Engineer: The target is a putative bacterial tRNA (cytidine(34)-2'-O)-methyltransferase: MNNKKFKIVLYEPEIPGNTGNIGRLCVGTNSELHIIKPMRFLLTDKYLKRAGLDYWDKLDLHIHENLDEFLQKHSESNIFWCTTKCQNAYTEVSYEKGDVFVFGPESKGIPEDILHENWDNTITIPMTDNIRSLNLSNSVSIILYEAIRQAGFEK

The starting design is an 86-residue minibinder: GIDDIAFDAIDRMKAAKSPREILEQIERMMDRLLEDSSISSHDALYVFGVGVFIAMEFLKGFPEEPRREAERRIREVEEEFKRRMQ

The two are predicted to dock like this:
Amino acid sequence: MNNKKFKIVLYEPEIPGNTGNIGRLCVGTNSELHIIKPMRFLLTDKYLKRAGLDYWDKLDLHIHENLDEFLQKHSESNIFWCTTKCQNAYTEVSYEKGDVFVFGPESKGIPEDILHENWDNTITIPMTDNIRSLNLSNSVSIILYEAIRQAGFEK
Amino acid sequence: GIDDIAFDAIDRMKAAKSPREILEQIERMMDRLLEDSSISSHDALYVFGVGVFIAMEFLKGFPEEPRREAERRIREVEEEFKRRMQ
């Protein structure tokens, strides 16, 4: 569709705070948030509603039982796999509306077998050797806003 | 139950007038979760993590300087909670 949204996919996310921050980002950028189970994060409503933080009502949230379920529904999409293990800097890739960005669990990243099957579409955020990785919500923000810079932001 | 502990903490944090009051509710929430032997470690860790996320959102309503100490101490409480739930 001509009005396709960017899609952020979190593969088996582990830390509620990161997923929460990314959810807010997706609301603010009109992006879809997709979660690949398992997830123990119940950002869905009762605690957030009690807190008055119910901007989550505007979140375009999709939850999938497994990665294959997501891939079958999005077979026509450009899917980029975000990892520290490749050399393809995220700034060297062209993005368009509807593109999909997949991020792995905080502790391990995307499983290596998945990366190997999709190696030509892996992207990375360059870092110094002083750290092994960036915080998940920071990584998502960096990549999503590069994609938005290329495609244009619309309110 | 566990929802009562969480909702009480959330209500009190929502009414807090200082970052220190928010920290106090996180500390109280930790104590209540540890005291209730009917709550599994898994559920306690999850609900506490949600509580910390909500606390950090409420702290954004305060100027950076007063909130910075509370944020640091909440991180310390979170680490202590994880150790005690092992």

How does it sit?

Analyst: All structures and binding effects here come from computation rather than measurement. The binder uses helices 1 and 3. Its Ala6, Phe7, Ile10, Val47, Val50 and Ile54 gather around target Tyr47, while its Lys14 and Phe58 meet target Ala51. Binder Phe53 lies against target Gly17, Gly20, Leu43 and Leu48, and binder Tyr46 rests along target Arg40, Phe41 and Leu42. Salt bridges join binder Asp3, Asp11 and Glu57 to target Lys46, Arg50 and Arg24, respectively.

Engineer: Taking that as the current lead, what does F7D+D11L do to the binder?

Analyst: The predicted effect is negative. Phe7 originally packs against target Lys46, Tyr47 and Arg50, and Asp11 pairs with that arginine. The candidate has no reliable placement, so any explanation is inference, but it puts a charge where a ring packs and a hydrocarbon where a salt bridge forms.

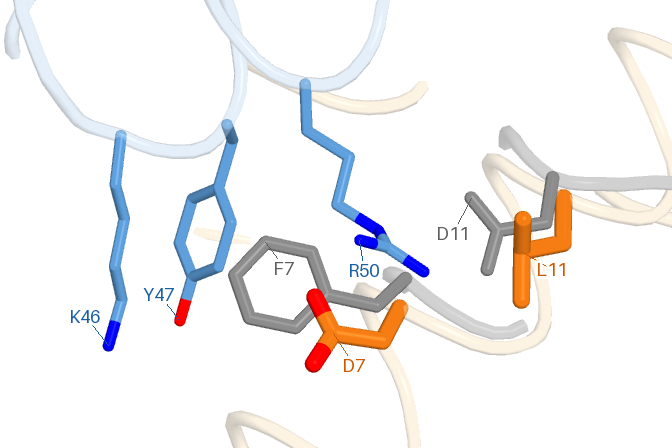
F7D+D11L, with old side chains in gray, new ones in orange, and target Lys46, Tyr47 and Arg50 in blue. Dashes in these pictures mark polar contacts in a single prediction; the text follows the consensus of the predictions, so the two can differ.

Engineer: What about K14Y+F53Y?

Analyst: That pair is computed to be unfavorable, and its position on the target is uncertain. Tyrosine replaces the flexible Lys14 beside target Ala51, and Phe53 gains a hydroxyl near target Gly17 and Gly20. Glycines let a ring approach a helix closely, so there may be little room for the addition.

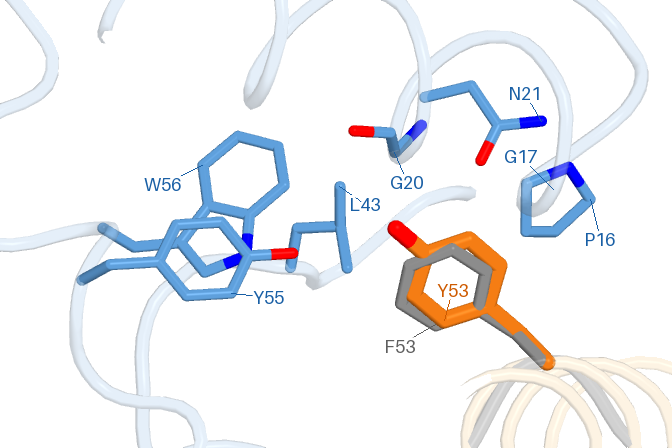
F53Y laid onto the earlier pose, near target Gly17, Gly20 and Leu43.

Engineer: And I10R+F53I?

Analyst: Its predicted effect is negative, with no dependable new contacts to inspect. In the current lead, Ile10 nestles against target Tyr47, Arg50 and Ala51, so arginine would bring positive charge close to Arg50. Branched isoleucine may also cover the target's glycines less well than the flat ring of Phe53.

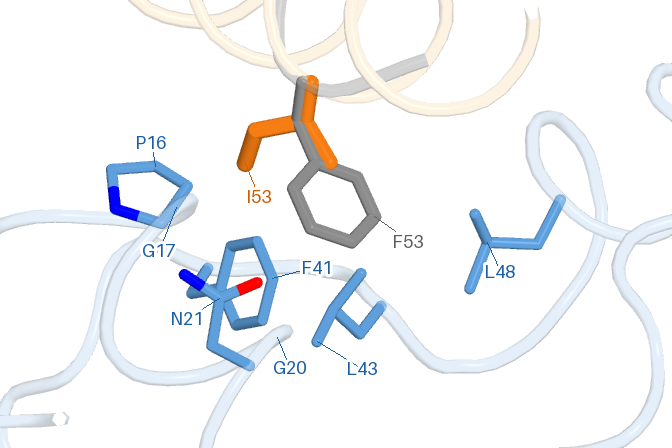
F53I overlaid on the earlier pose, with target Gly17, Gly20, Leu43 and Leu48.

Engineer: How does I10Y+D11Q fare?

Analyst: It is computed to be unfavorable. The binding geometry is unresolved, but tyrosine could crowd the space Ile10 fills between target Tyr47 and Ala51. Glutamine can form hydrogen bonds, yet lacks the charge that Asp11 offers target Arg50.

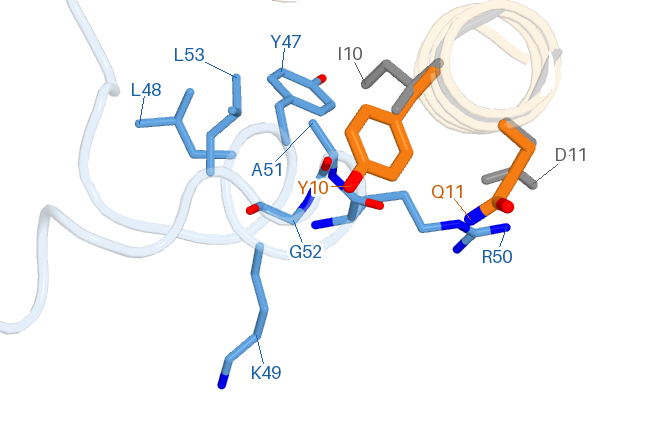
I10Y+D11Q superimposed on the earlier pose, beside target Tyr47, Arg50 and Ala51.

Engineer: What happens with V50F+E57M, both in helix 3?

Analyst: The predicted effect is negative, and no trustworthy arrangement emerges. Val50 touches target Tyr47, where a phenyl ring may be too bulky. Methionine might preserve the packing of Glu57 against target Leu53, but cannot replace its salt bridge to target Arg24.

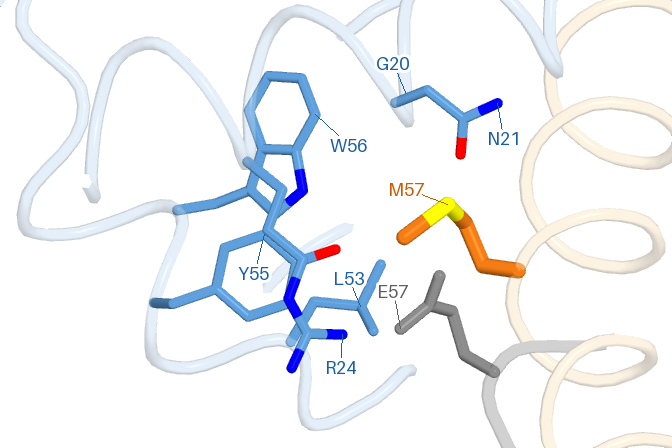
E57M with target Arg24, Leu53 and Tyr55.

Engineer: And the broader change D3L+F7I+K14G+V47A?

Analyst: Together these mutations are computed to be unfavorable, leaving the docking uncertain. Leucine cannot reproduce Asp3's salt bridge to target Lys46 or its hydrogen bond to target Tyr47. The others shrink side chains that touch target Tyr47 or Ala51, and glycine may also loosen helix 1.

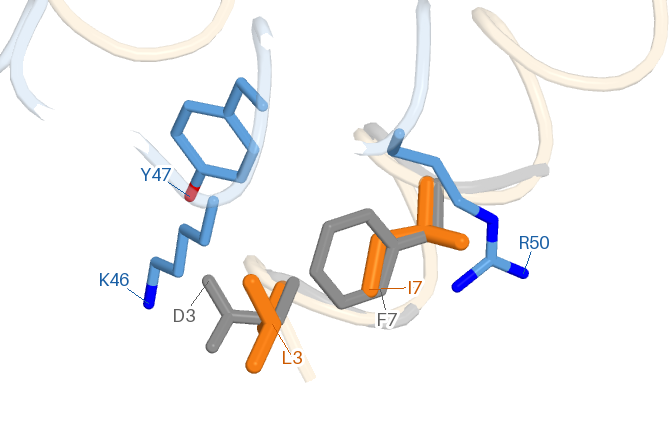
D3L+F7I laid onto the earlier pose, facing target Lys46, Tyr47 and Arg50.

Engineer: What comes of A6I+I10L+K14Y+F58I?

Analyst: The predicted effect is negative. Ala6 and Ile10 normally meet target Tyr47, while Ile10, Lys14 and Phe58 surround target Ala51. The replacements all offer nonpolar surface, so shape may be the difficulty, though without a credible complex the contacts cannot say.

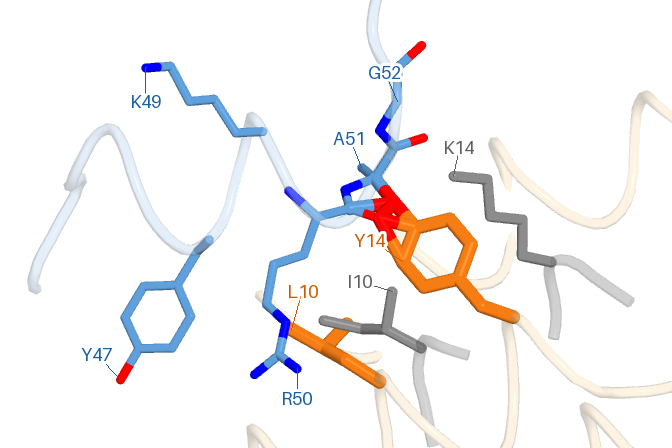
I10L+K14Y next to target Tyr47, Arg50 and Ala51.

Engineer: How about I10Q+F58M?

Analyst: This candidate is computed to be unfavorable and cannot be placed with confidence. Ile10 and Phe58 both cover target Ala51, whose methyl group offers a polar amide no hydrogen-bond partner. Burying glutamine there could be costly, and methionine is floppier than the ring it replaces.

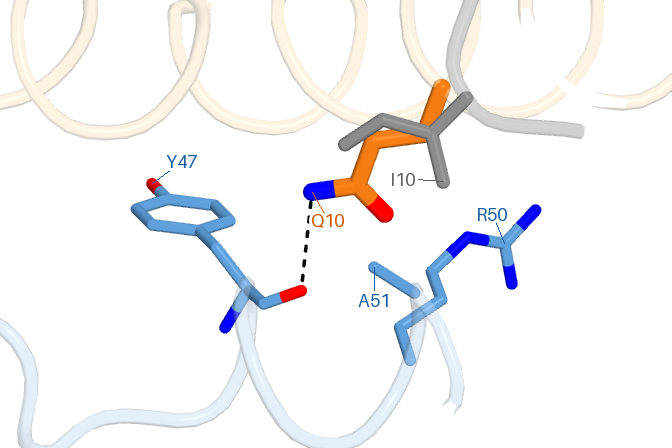
I10Q alongside target Tyr47, Arg50 and Ala51.

Engineer: What does A6Y+K14L+Y46M+F53L give?

Analyst: A negative predicted effect, with the new contacts unknown. It removes two rings: Tyr46, which hydrogen-bonds to the backbone of target Leu42, and Phe53, over the target's glycines. It also adds one where little Ala6 meets target Tyr47. Lost packing and crowding are both plausible.

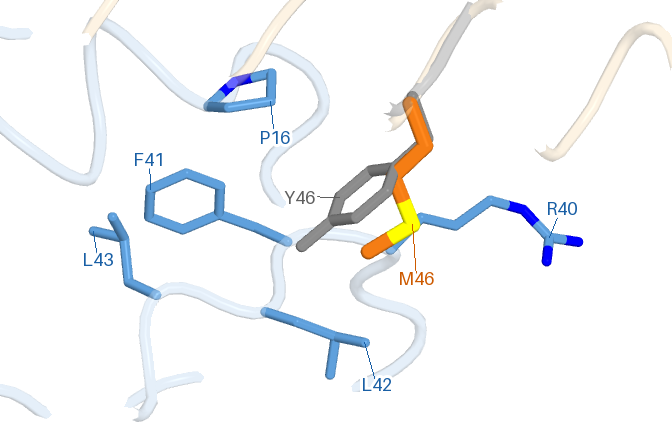
Y46M overlaid on the earlier pose, near target Arg40, Phe41 and Leu42.

Engineer: And F7Y+E57L?

Analyst: The pair is computed to be unfavorable, with no settled binding mode. Tyrosine keeps the ring that Phe7 sets against target Lys46, Tyr47 and Arg50, while leucine removes the charge facing target Arg24. Losing that salt bridge could explain it, though the added hydroxyl may matter too.

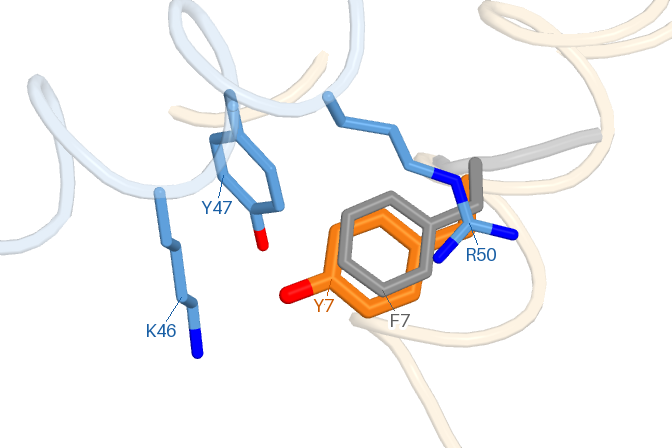
F7Y beside target Lys46, Tyr47 and Arg50.

Engineer: Where does F7W+F53I+I54V+E57N land?

Analyst: Its predicted effect is negative. Phe53, Ile54 and Glu57 all shrink, which could thin the packing around target Leu48 and leave target Arg24 without its acidic partner. Tryptophan meanwhile needs more room near target Tyr47. The modelled placement is too doubtful to separate these possibilities.

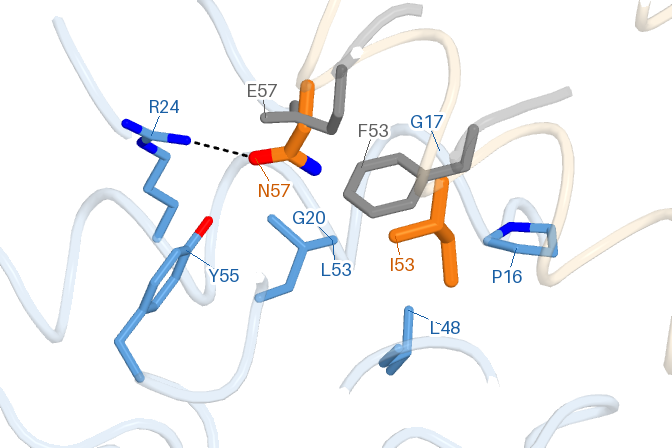
F53I+E57N with target Gly17, Gly20, Arg24 and Leu48.

Engineer: What about Q25E+G49L?

Analyst: It is computed to be favorable and becomes the current lead. Gly49 has no consistent target contact, whereas Leu49 reaches target Pro16, whose nonpolar ring suits it. Leucine also generally supports a helix better than glycine. Binder position 25, in helix 2, makes no lasting contact before or after. The added packing is a plausible reason, although neither mutation appears alone.

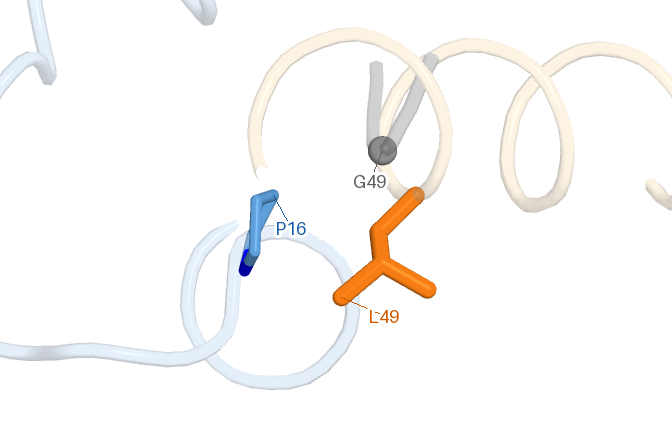
G49L and target Pro16.

Engineer: On that background, what does I2F+A6L+Y46F+E57R do?

Analyst: The predicted effect is negative, and the complex is poorly defined. Arginine in place of Glu57 would turn attraction to target Arg24 into repulsion. Ile2, which only grazes target Tyr47, and Ala6, which packs there, both grow. Tyr46, against target Glu14 and Arg40 in the current lead, loses its hydroxyl. Any of these could contribute.

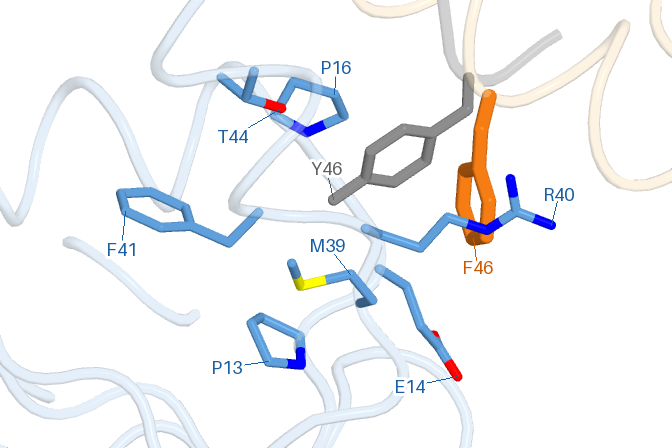
Y46F among target Glu14, Pro16, Arg40 and Thr44.

Engineer: And F7M+I10W+V50L+I54W?

Analyst: That combination is computed to be strongly unfavorable. The original residues all touch target Tyr47, and Ile10 and Ile54 also share target Ala51. Two tryptophans may overfill this region, but there is no reliable structure to show it, and no single mutation can be blamed.

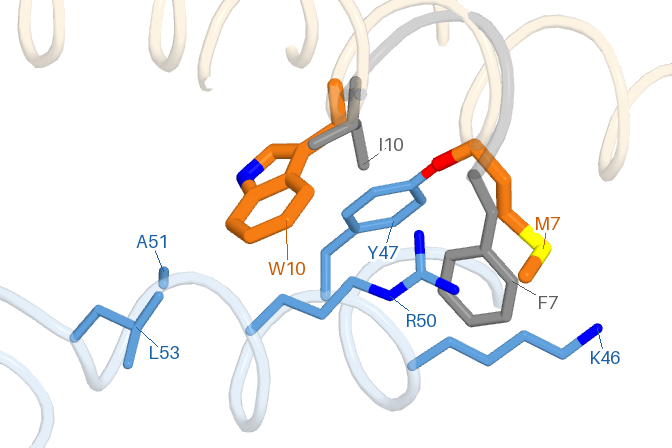
F7M+I10W near target Tyr47, Arg50 and Ala51.

Engineer: How does A6V+V50L compare?

Analyst: The predicted effect is positive and large, making this the current lead. Val6 keeps alanine's contact with target Tyr47. Leu50 keeps valine's contacts with target Pro16, Thr44 and Tyr47 and extends to Leu48. Elsewhere, binder Tyr46 gains packing against target Leu43 and hydrogen bonds to target Thr44 and the Arg40 backbone, while binder Val47 loses touch with target Tyr47.

Modest enlargement seems to improve the fit. V50L also occurs in the previous candidate, which suggests that its companions caused the trouble there.

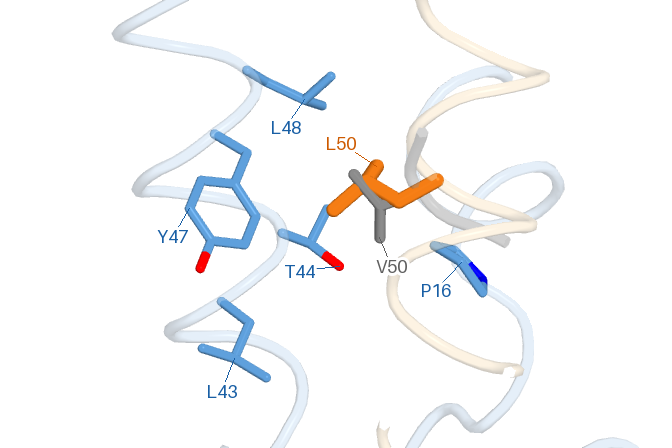
V50L with target Pro16, Thr44, Tyr47 and Leu48.

Engineer: What follows from adding F7L+H42K+L45Q+F48M?

Analyst: The set is computed to be favorable, and all four mutations join the current lead. Leu7 retains Phe7's packing with target Tyr47 and Arg50 but not Lys46. His42 packs against and hydrogen-bonds to target Arg40, whereas Lys42 only brushes it. Binder positions 45 and 48 have no persistent target contact in either form, and binder Ile2 settles onto target Tyr47. These mixed changes do not readily explain the gain.

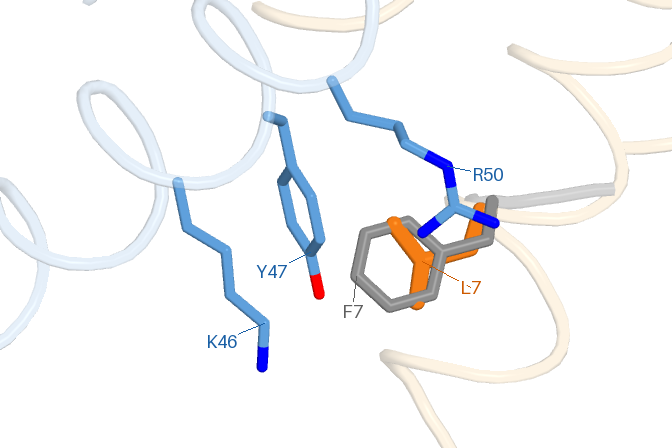
F7L facing target Lys46, Tyr47 and Arg50.

Engineer: What about K42W+F53H?

Analyst: Its predicted effect is strongly negative. Trp42 makes fuller contact with target Arg40 than lysine does. His53 stays over target Gly17 and Gly20 and hydrogen-bonds to target Tyr55, but loses phenylalanine's contact with target Leu48. Binder Ile2 also leaves target Tyr47. A smaller, polar ring may suit this hydrophobic patch poorly despite the new bond, though tryptophan could share the blame.

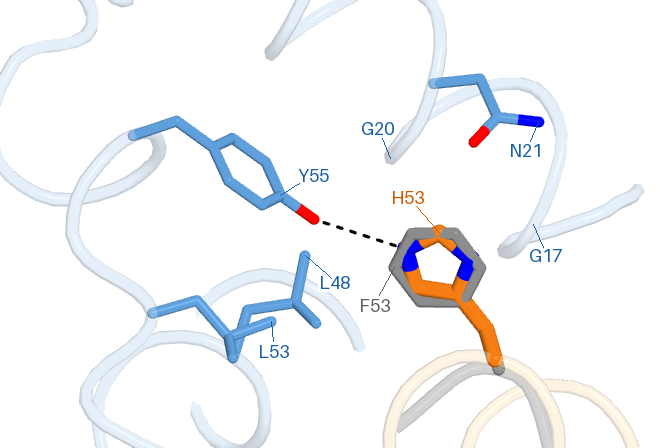
F53H among target Gly17, Gly20, Leu48 and Tyr55.

Engineer: And L7Q+L50V?

Analyst: The predicted effect is about neutral, so the current lead stays. Gln7 gives up leucine's contact with target Tyr47 but remains against target Arg50, adding a hydrogen bond. Val50 keeps target Pro16 and Tyr47 while losing Thr44 and Leu48, and binder Ile2 no longer packs against target Tyr47. The new bond may offset those losses, or leucine at position 50 may matter less than its contacts suggest.

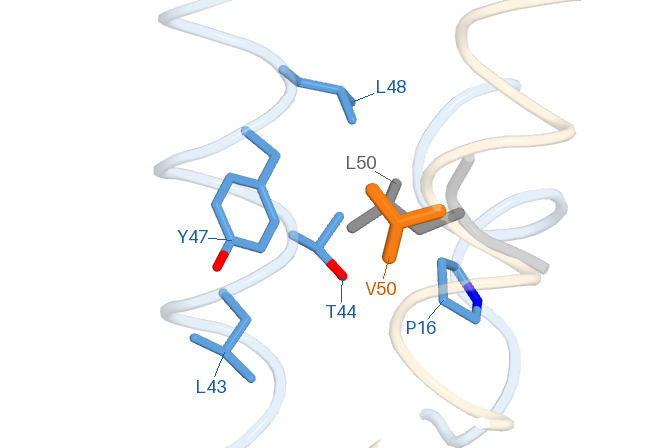
L50V beside target Pro16, Thr44, Tyr47 and Leu48.

Engineer: Which design is best overall?

Analyst: The one carrying A6V+F7L+Q25E+H42K+L45Q+F48M+G49L+V50L. It is computed to be far more favorable than the start, and its interface is predicted with confidence. Its sequence is: GIDDIVLDAIDRMKAAKSPREILEEIERMMDRLLEDSSISSKDAQYVMLLGVFIAMEFLKGFPEEPRREAERRIREVEEEFKRRMQ

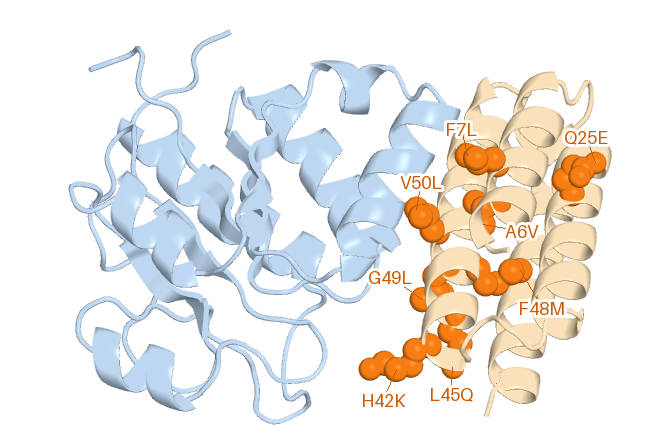
The whole final complex, with the target pale blue, the binder pale orange, and side chains that differ from the start as orange spheres.

Engineer: What does this target want from a binder?

Analyst: The predictions favor moderately sized nonpolar side chains around target Tyr47, Leu48 and Ala51, supplied by binder Ile2, Val6, Leu7, Ile10, Leu50 and Ile54, with Phe58 alongside. Binder positions 7 and 50 have some latitude, accepting glutamine and valine together. Along helix 3, the favored design sets Leu49 against target Pro16, Phe53 over the target's glycines, and Tyr46 within hydrogen-bonding reach of target Thr44 and the Arg40 backbone. Around that core, binder Asp3, Asp11, Asp43 and Glu57 pair with target Lys46, Arg50, Arg40 and Arg24, respectively.

The predictions disfavor candidates with polar or aromatic residues at binder position 10, large rings at 50 or 54, or replacements for Phe53 or the acids at 3, 11 and 57. Because the mutations always come in groups, each preference is an inference, but together they point to a snug hydrophobic center with an acidic rim.